Researcher: The target is S-adenosylmethionine decarboxylase proenzyme from Verrucomicrobiota.

Target sequence: MGTHILVELNDCPEKLLVEKSALQEALVESANQAGATVVKPVFHQFSPHGLSGVVVIAESHIAVHTWPEYNYAAIDIFTCGDPDVAHRIQSEIEARFAPARSSVRVLSRGPNLP

Starting nanobody: EVQLVESGGGLVQPGRSLTLSCAASGFPIILATTGWYRQAPGKQRELVAAINNRETKYADSVKGRFTISRDNAKNSIYLQMNSLRPEDTALYYCALEDSRRIRGILIIHKYWGQGTQVTVSS

Co-folded model of the target and the binder:
């Protein structure tokens, strides 16, 4: 059974939305502080704007896409282990991105499996 | 649109008191969890106090010195800060969290003010 957290980060400072190394470091450190085991980060910078990336963790992944032109980031957190890890990752990410507002949707994945 | 406007910060001497206010608009605070966070230079933002219909919560470092309250008619949240110490120096943020479960899905909206500076120094 998995926990899927969809995060909308609005009115973020621009740095993490435009600098690939800063974004990668922020997400990797968020996972580490939350107690997740980072396996591999993969990030891509788009022209003219935006970053996309995935941090593979032992329990699944964190995905991100940024729209610097709107001061906005969309983040997916998926874990198959302890749901508290997913919530801690979400909390660490919000602290680092410092959005003026955020929206979170928390979904269960595989709820009908034996 | 939900907006939060903090006020009441300033420079004060150790041992003195301040009251912070947060005027909320666009959402009734009686339906939310509201609170105060603070961020000192070079540190992460930390919870100071929170209040909803069921309870109040305080960080250990402020228990017995700080009191959170709200006025539902004015849609405002307050933080009474007594016996201030230099380590209370920080930018203080008001926050509002609207958490609902709709058809089994947990939906959380969180809003932050721009902050009001509190400086405790002799």

Modeller: All structures and binding changes here are computed predictions, not measurements.

Researcher: Numbering sequentially along each chain, what is the expected effect of L106Y, I108F and H109L in the binder's CDR3 loop?

Modeller: They are expected to diminish binding. Two aliphatic side chains become aromatic and a polar histidine becomes leucine. Neither this design nor its parent, the starting nanobody, is placed reliably on the target, so contacts cannot explain the drop.

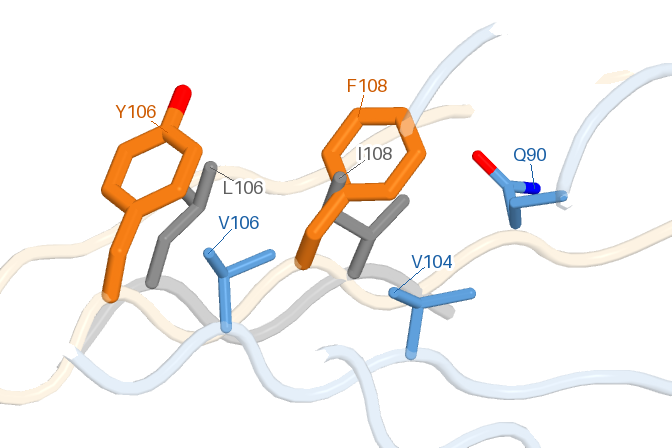
Binder replacements I108F and L106Y with target Q90, V104 and V106, showing old side chains in gray, new ones in orange and target residues in blue. The close-ups each come from a single predicted structure, whose polar contacts are dashed; the text goes by what most predictions agree on, which may be fewer bonds.

Researcher: What happens when the starting binder carries L106V, I108L and K110W?

Modeller: Predicted binding deteriorates, so the parent stays. Two hydrophobic CDR3 residues change shape and a positive charge gives way to a bulky ring, but there is still no dependable interface to interpret.

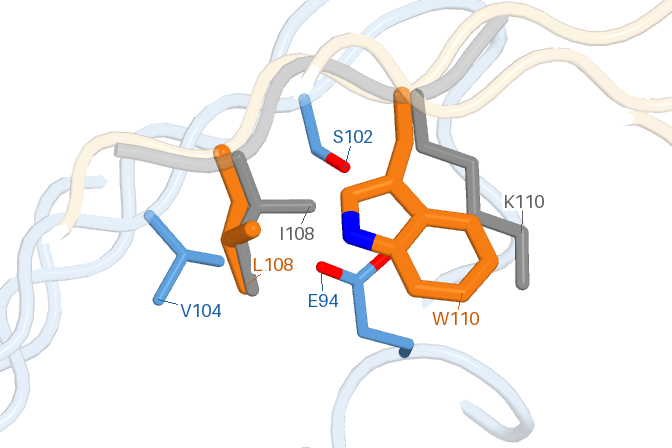
Binder replacements K110W and I108L with target E94, S102 and V104.

Researcher: Do L106T, I107L and K110E do anything to binding?

Modeller: Yes, they are predicted to weaken it, and they are dropped. Threonine adds polarity, leucine moves a branch and glutamate reverses a charge. With the binder's position uncertain before and after, the cause is unclear.

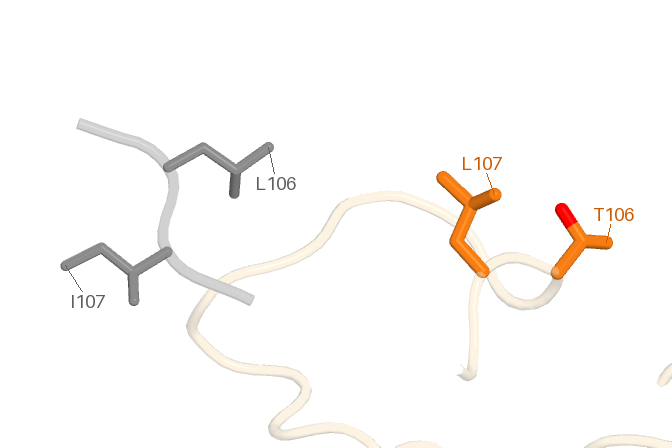
Binder replacements L106T and I107L, with the parent laid onto the new pose and no target residue near enough to draw.

Researcher: Does predicted binding hold up under I105L, I108M and Y111W?

Modeller: No, it weakens. These fairly conservative CDR3 replacements keep their hydrophobic or aromatic character, and they yield no trustworthy contacts that could explain the result. The starting sequence remains the parent.

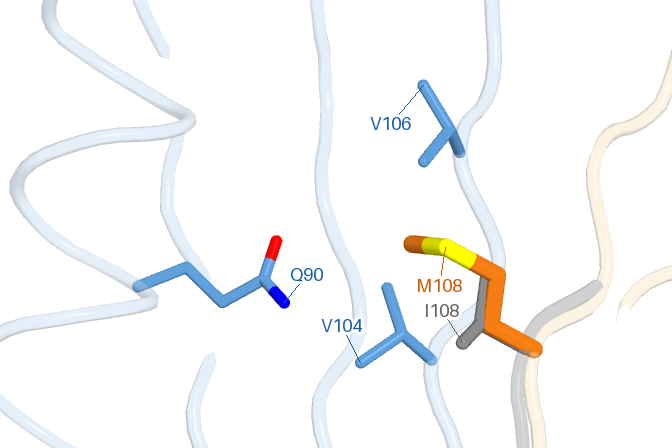
Binder replacement I108M with target Q90, V104 and V106.

Researcher: What should I expect from R54E in CDR2, together with L106I and H109E in CDR3?

Modeller: They are expected to enhance binding greatly, and this design becomes the parent. The binder now has a defined position, with CDR3 running along a target strand. Binder I106 rests against target V106, and their backbones share a hydrogen bond. Binder E109 touches target S103 and hydrogen-bonds to it, while binder E54 has no consistent target contact.

Isoleucine branches at its beta carbon, which favors an extended backbone and may help the loop pair with that strand. Glutamate is a good hydrogen-bond acceptor for a serine. Since all three replacements arrive together, none can take the credit alone.

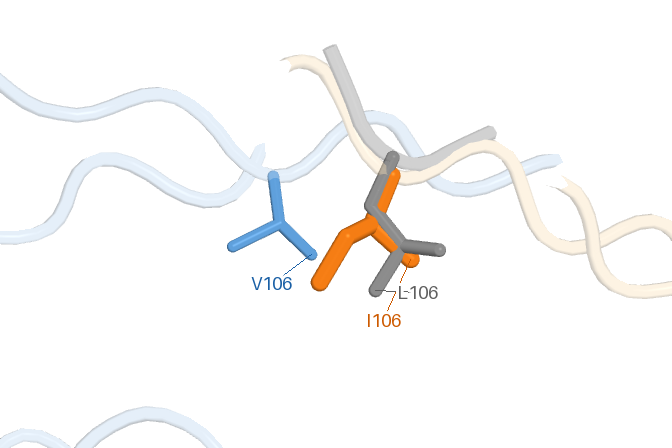
Binder replacement L106I with target V106.

Researcher: What happens when this new parent carries I105L, I107V and Y111W?

Modeller: Modelled binding deteriorates sharply, so the parent is kept. In the parent, binder I105 and I107 lie against target R105, and binder Y111 against target R101. Arginine offers a hydrocarbon stem and a flat head for such packing. The new design cannot be placed reliably, which suggests that similar chemistry is not enough at one or more of these positions.

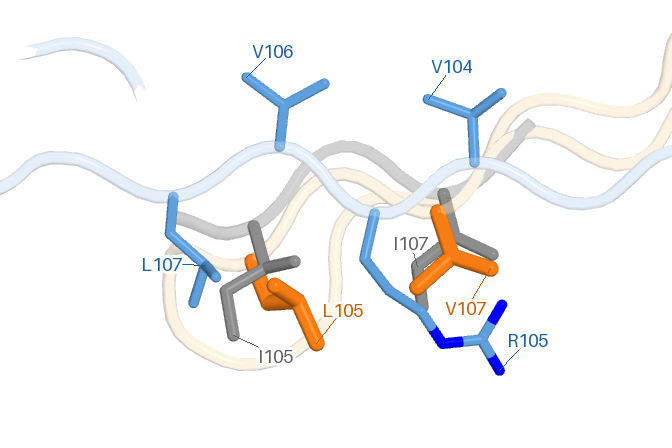
Binder replacements I105L and I107V with target V104, R105, V106 and L107.

Researcher: Does N53G in CDR2, combined with I107L and K110S, change binding at all?

Modeller: Yes, the combination is predicted to weaken it greatly and is set aside. The parent's I107 touches target R105, and its K110 forms a salt bridge with E94 on a target helix and a backbone hydrogen bond with target S102. Binder N53 has no stable target partner. The design loses its defined position, and the contacts do not reveal which replacement is responsible.

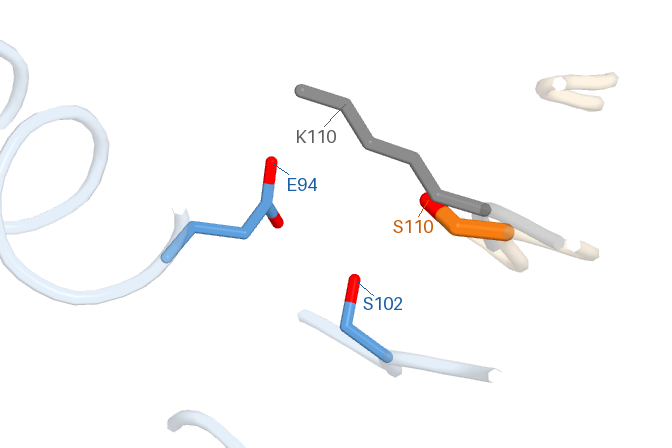
Binder replacement K110S, laid onto the parent's pose, with target E94 and S102.

Researcher: Does binding survive I105D, I107N and E109R intact?

Modeller: No, it weakens severely in the prediction, leaving no credible placement. The two binder isoleucines against target R105 become polar, and the glutamate bonded to target S103 becomes positive. Aspartate could in principle pair with that arginine, but the lost packing or the charge reversal may outweigh any attraction. The parent stays.

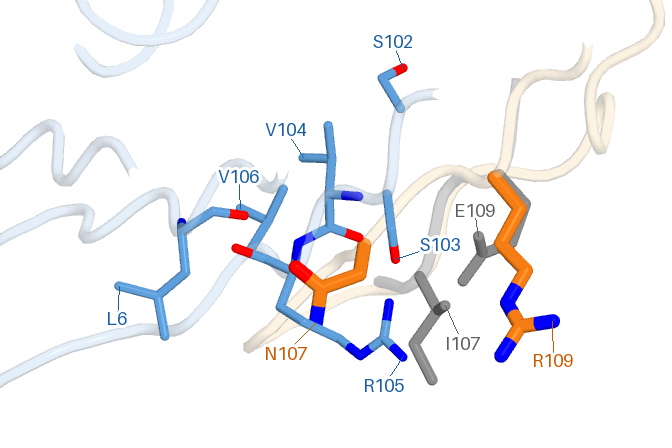
Binder replacements E109R and I107N, overlaid on the parent's pose, with target L6 and S102 through V106.

Researcher: What is the expected effect of I105V, I108H and Y111L?

Modeller: They are expected to diminish binding greatly and are not kept. The binder side chains meeting target R105 and R101 both shrink. Histidine replaces a strand-favoring isoleucine whose backbone bonds to target V104. The arrangement becomes uncertain, perhaps through reduced packing or poorer strand pairing.

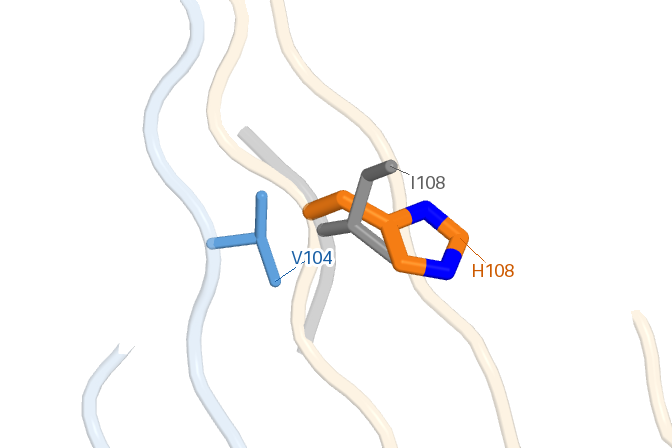
Binder replacement I108H with target V104.

Researcher: How does binding respond to G104A, I106W and I107F?

Modeller: Predicted binding deteriorates steeply, and the parent stands. Its G104 only grazes target V106, while its I106 and I107 sit against target V106 and R105, respectively. Two large rings might crowd the paired strands, and alanine restricts a backbone that glycine leaves flexible. The design has no reliable geometry to distinguish these ideas.

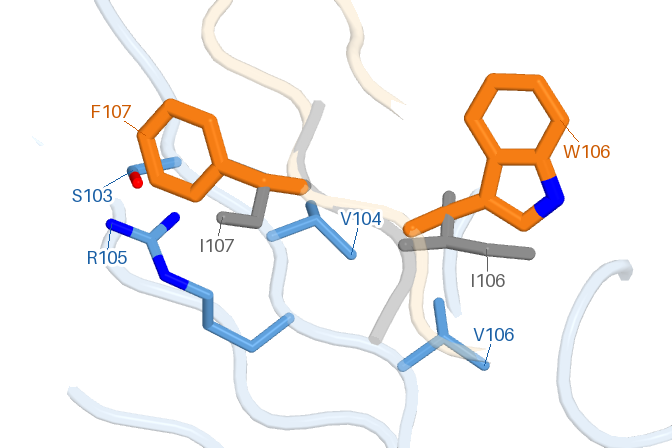
Binder replacements I106W and I107F, laid onto the parent's pose, with target S103 through V106.

Researcher: Do I106F, K110A and Y111E make any difference?

Modeller: Yes, they greatly weaken modelled binding and are discarded. Phenylalanine adds bulk beside target V106, alanine cannot form the salt bridge to target E94, and glutamate removes the ring against target R101. Any of these might contribute to the binder no longer finding a clear position.

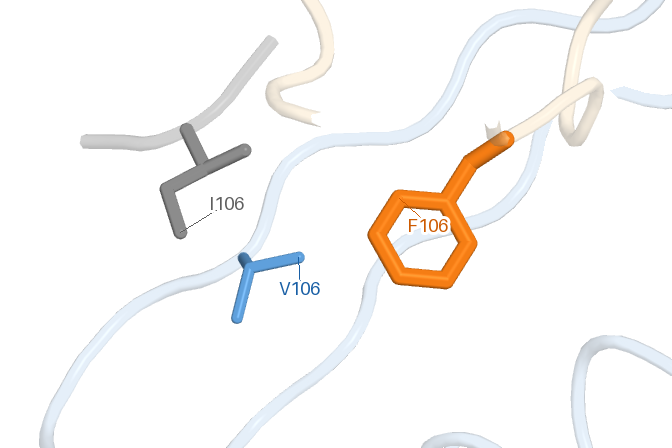
Binder replacement I106F, overlaid on the parent's pose, with target V106.

Researcher: Does binding withstand I106Y, I108T and E109K?

Modeller: No, it is predicted to weaken drastically, so the parent is unchanged. Its residues here hydrogen-bond to target V106, V104 and S103, whereas this design has no dependable placement. An aromatic at binder 106 and a positive charge at binder 109 again accompany a loss, though neither is tested alone.

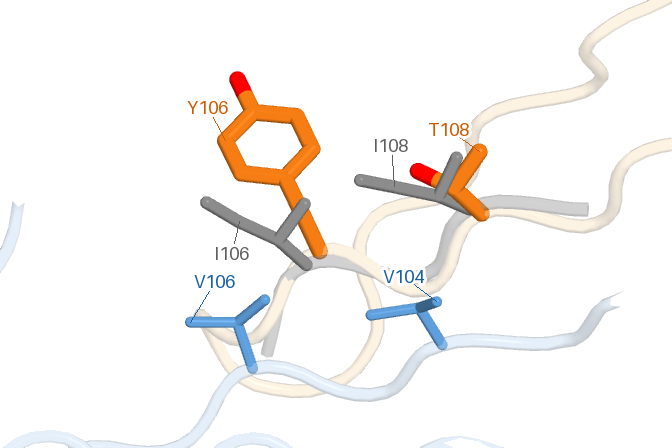
Binder replacements I106Y and I108T, laid onto the parent's pose, with target V104 and V106.

Researcher: What is the forecast for I105N, I106L and I108L?

Modeller: They are expected to diminish binding greatly, and none is retained. The binder's position becomes unclear. Asparagine offers less hydrophobic surface to target R105, and the leucines remove beta branching where the binder backbone pairs with target V106 and V104. Either change could unsettle the interface.

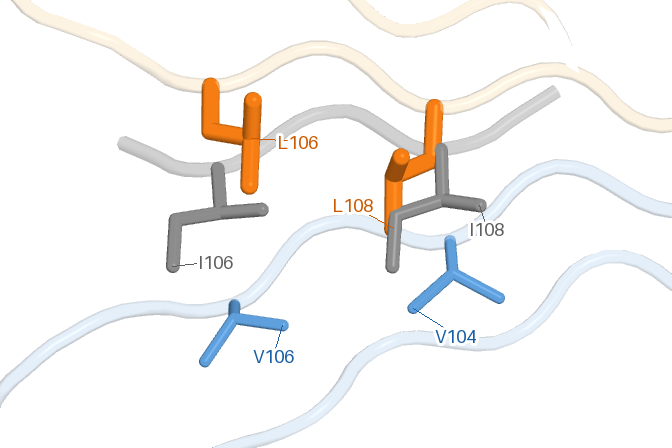
Binder replacements I106L and I108L, overlaid on the parent's pose, with target V104 and V106.

Researcher: What happens with I105Y, I107R and I108F?

Modeller: Computed binding deteriorates sharply, with no convincing placement, and the parent stays. Binder R107 would bring a positive charge to target R105, where isoleucine provides neutral packing. Repulsion is plausible, but so is a poor fit of the rings at binder 105 and 108.

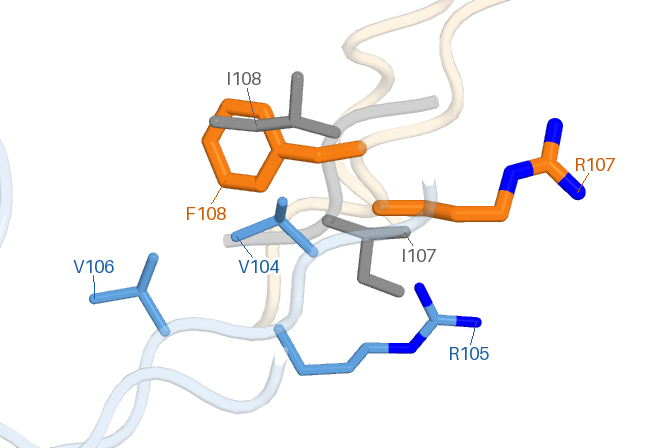
Binder replacements I108F and I107R, laid onto the parent's pose, with target V104, R105 and V106.

Researcher: Does K57T in CDR2, with I106L and E109D, affect binding?

Modeller: Yes, predicted binding is far weaker, so the design is dropped. Binder 57 has no consistent target contact either way, and binder L106 keeps both the backbone bond and the packing with target V106. Binder D109 still hydrogen-bonds to target S103 but no longer packs against it.

Elsewhere, binder Q44 loses its packing with target A95, binder R45 its hydrogen bond to the target P99 backbone, and binder K110 its salt bridge to target E94. The shorter aspartate or reshaped leucine may shift the whole binder while the local hydrogen bonds persist.

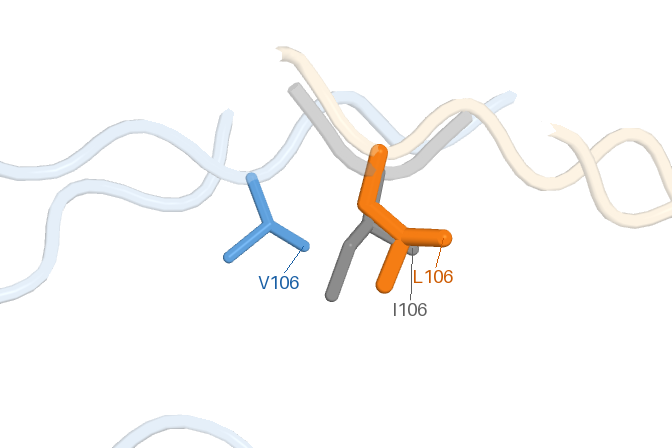
Binder replacement I106L with target V106.

Researcher: Does binding survive I30E in CDR1, together with I107L and K110S?

Modeller: Yes, and it is predicted to improve, making this the new parent. Binder L107 maintains the packing against target R105. Binder S110 gives up the packing and salt bridge with target E94 but keeps the backbone bond to target S102, and binder R45 gains packing against target P99.

The salt bridge therefore seems dispensable here. The same two CDR3 replacements fare far worse with N53G in place of I30E, yet neither binder 53 in the old parent nor binder 30 steadily touches the target. The contacts do not explain that difference.

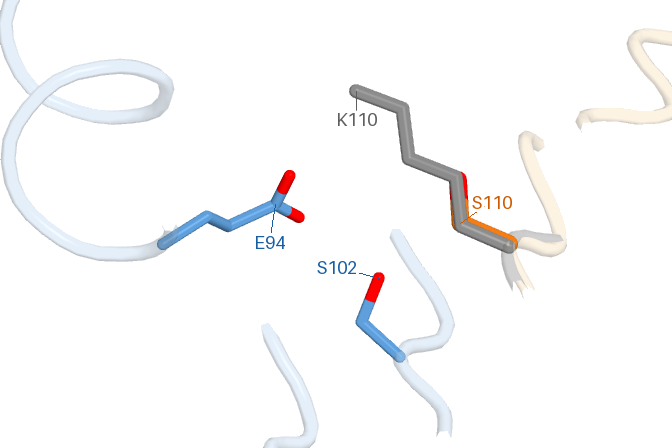
Binder replacement K110S with target E94 and S102.

Researcher: On that parent, what is the expected effect of I105F, I106L and I108L?

Modeller: They are expected to diminish binding greatly and are not carried forward. The parent's I105 lies against target R105 and L107, and its I106 and I108 pair with the target backbone. The design has no reliable placement, possibly because the ring fits poorly or the leucines support an extended strand less well.

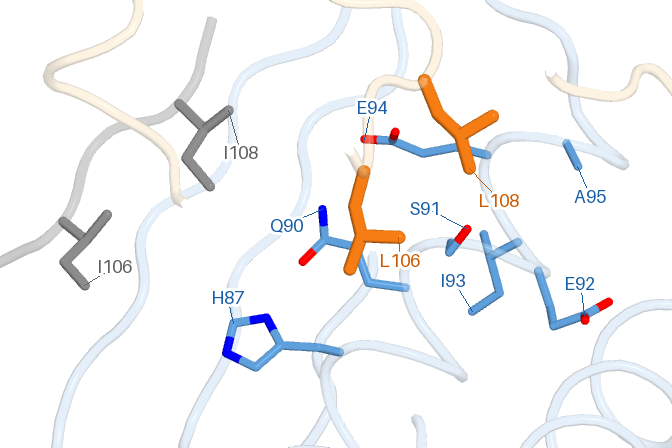
Binder replacements I106L and I108L, overlaid on the parent's pose, with target H87 and Q90 through A95.

Researcher: What happens when the binder carries I105T, I106M and I108V?

Modeller: Predicted binding deteriorates greatly, so the parent is kept. Binder T105 still touches target L107 but loses target R105, and binder M106 loses the packing against target V106. The backbone bonds from binder 106 and 108 to target V106 and V104 persist, suggesting that strand pairing needs side-chain packing to support it.

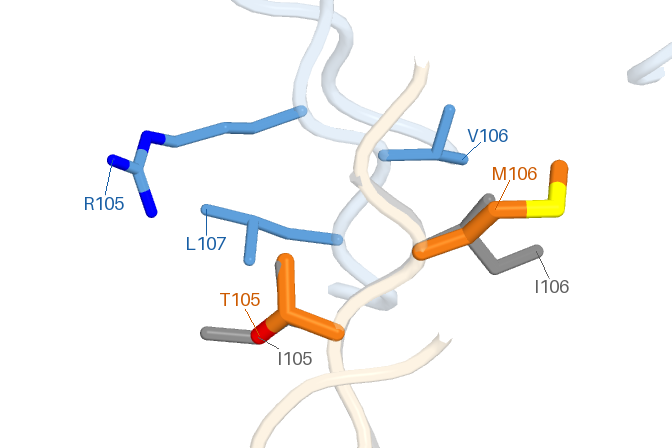
Binder replacements I106M and I105T with target R105, V106 and L107.

Researcher: Which design is best overall?

Modeller: The one carrying I30E, R54E, L106I, I107L, H109E and K110S. It is predicted to bind far better than the start, with moderate confidence in its interface.

Final sequence: EVQLVESGGGLVQPGRSLTLSCAASGFPIELATTGWYRQAPGKQRELVAAINNEETKYADSVKGRFTISRDNAKNSIYLQMNSLRPEDTALYYCALEDSRRIRGIILIESYWGQGTQVTVSS

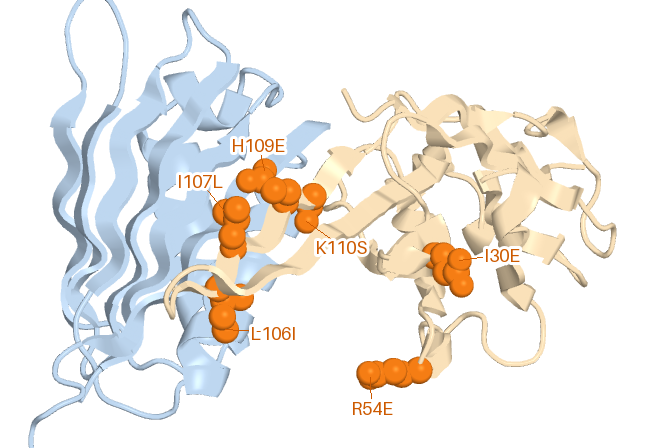
The whole final complex, with the target in pale blue, the binder in pale orange and side chains that differ from the start as orange spheres.

Researcher: What does this target want from a binder?

Modeller: The predictions favor an extended segment that pairs with the target strand. Binder I106, I108, S110 and framework W112 make backbone hydrogen bonds to target V106, V104, S102 and A100, respectively. Isoleucine is the favored side chain at binder 106 and 108, while a small serine can serve at 110.

Around that pairing, they favor aliphatic binder residues, I105 and either isoleucine or leucine at 107, against target R105. Binder E109 supplies a polar partner for target S103, and the aromatic binder residues Y111 and W112 cover target R101. Framework Q44 and R45 extend the interface to target A95, R96, A98 and P99, although no design varies the framework.

The predictions disfavor designs with aromatics at binder 105 through 108, polar residues at 105 or 107, a positive or shortened side chain at 109, or a replacement for Y111. These warnings all come from combined replacements, so the safest reading is to preserve both the backbone pairing and the side-chain shapes packed around it.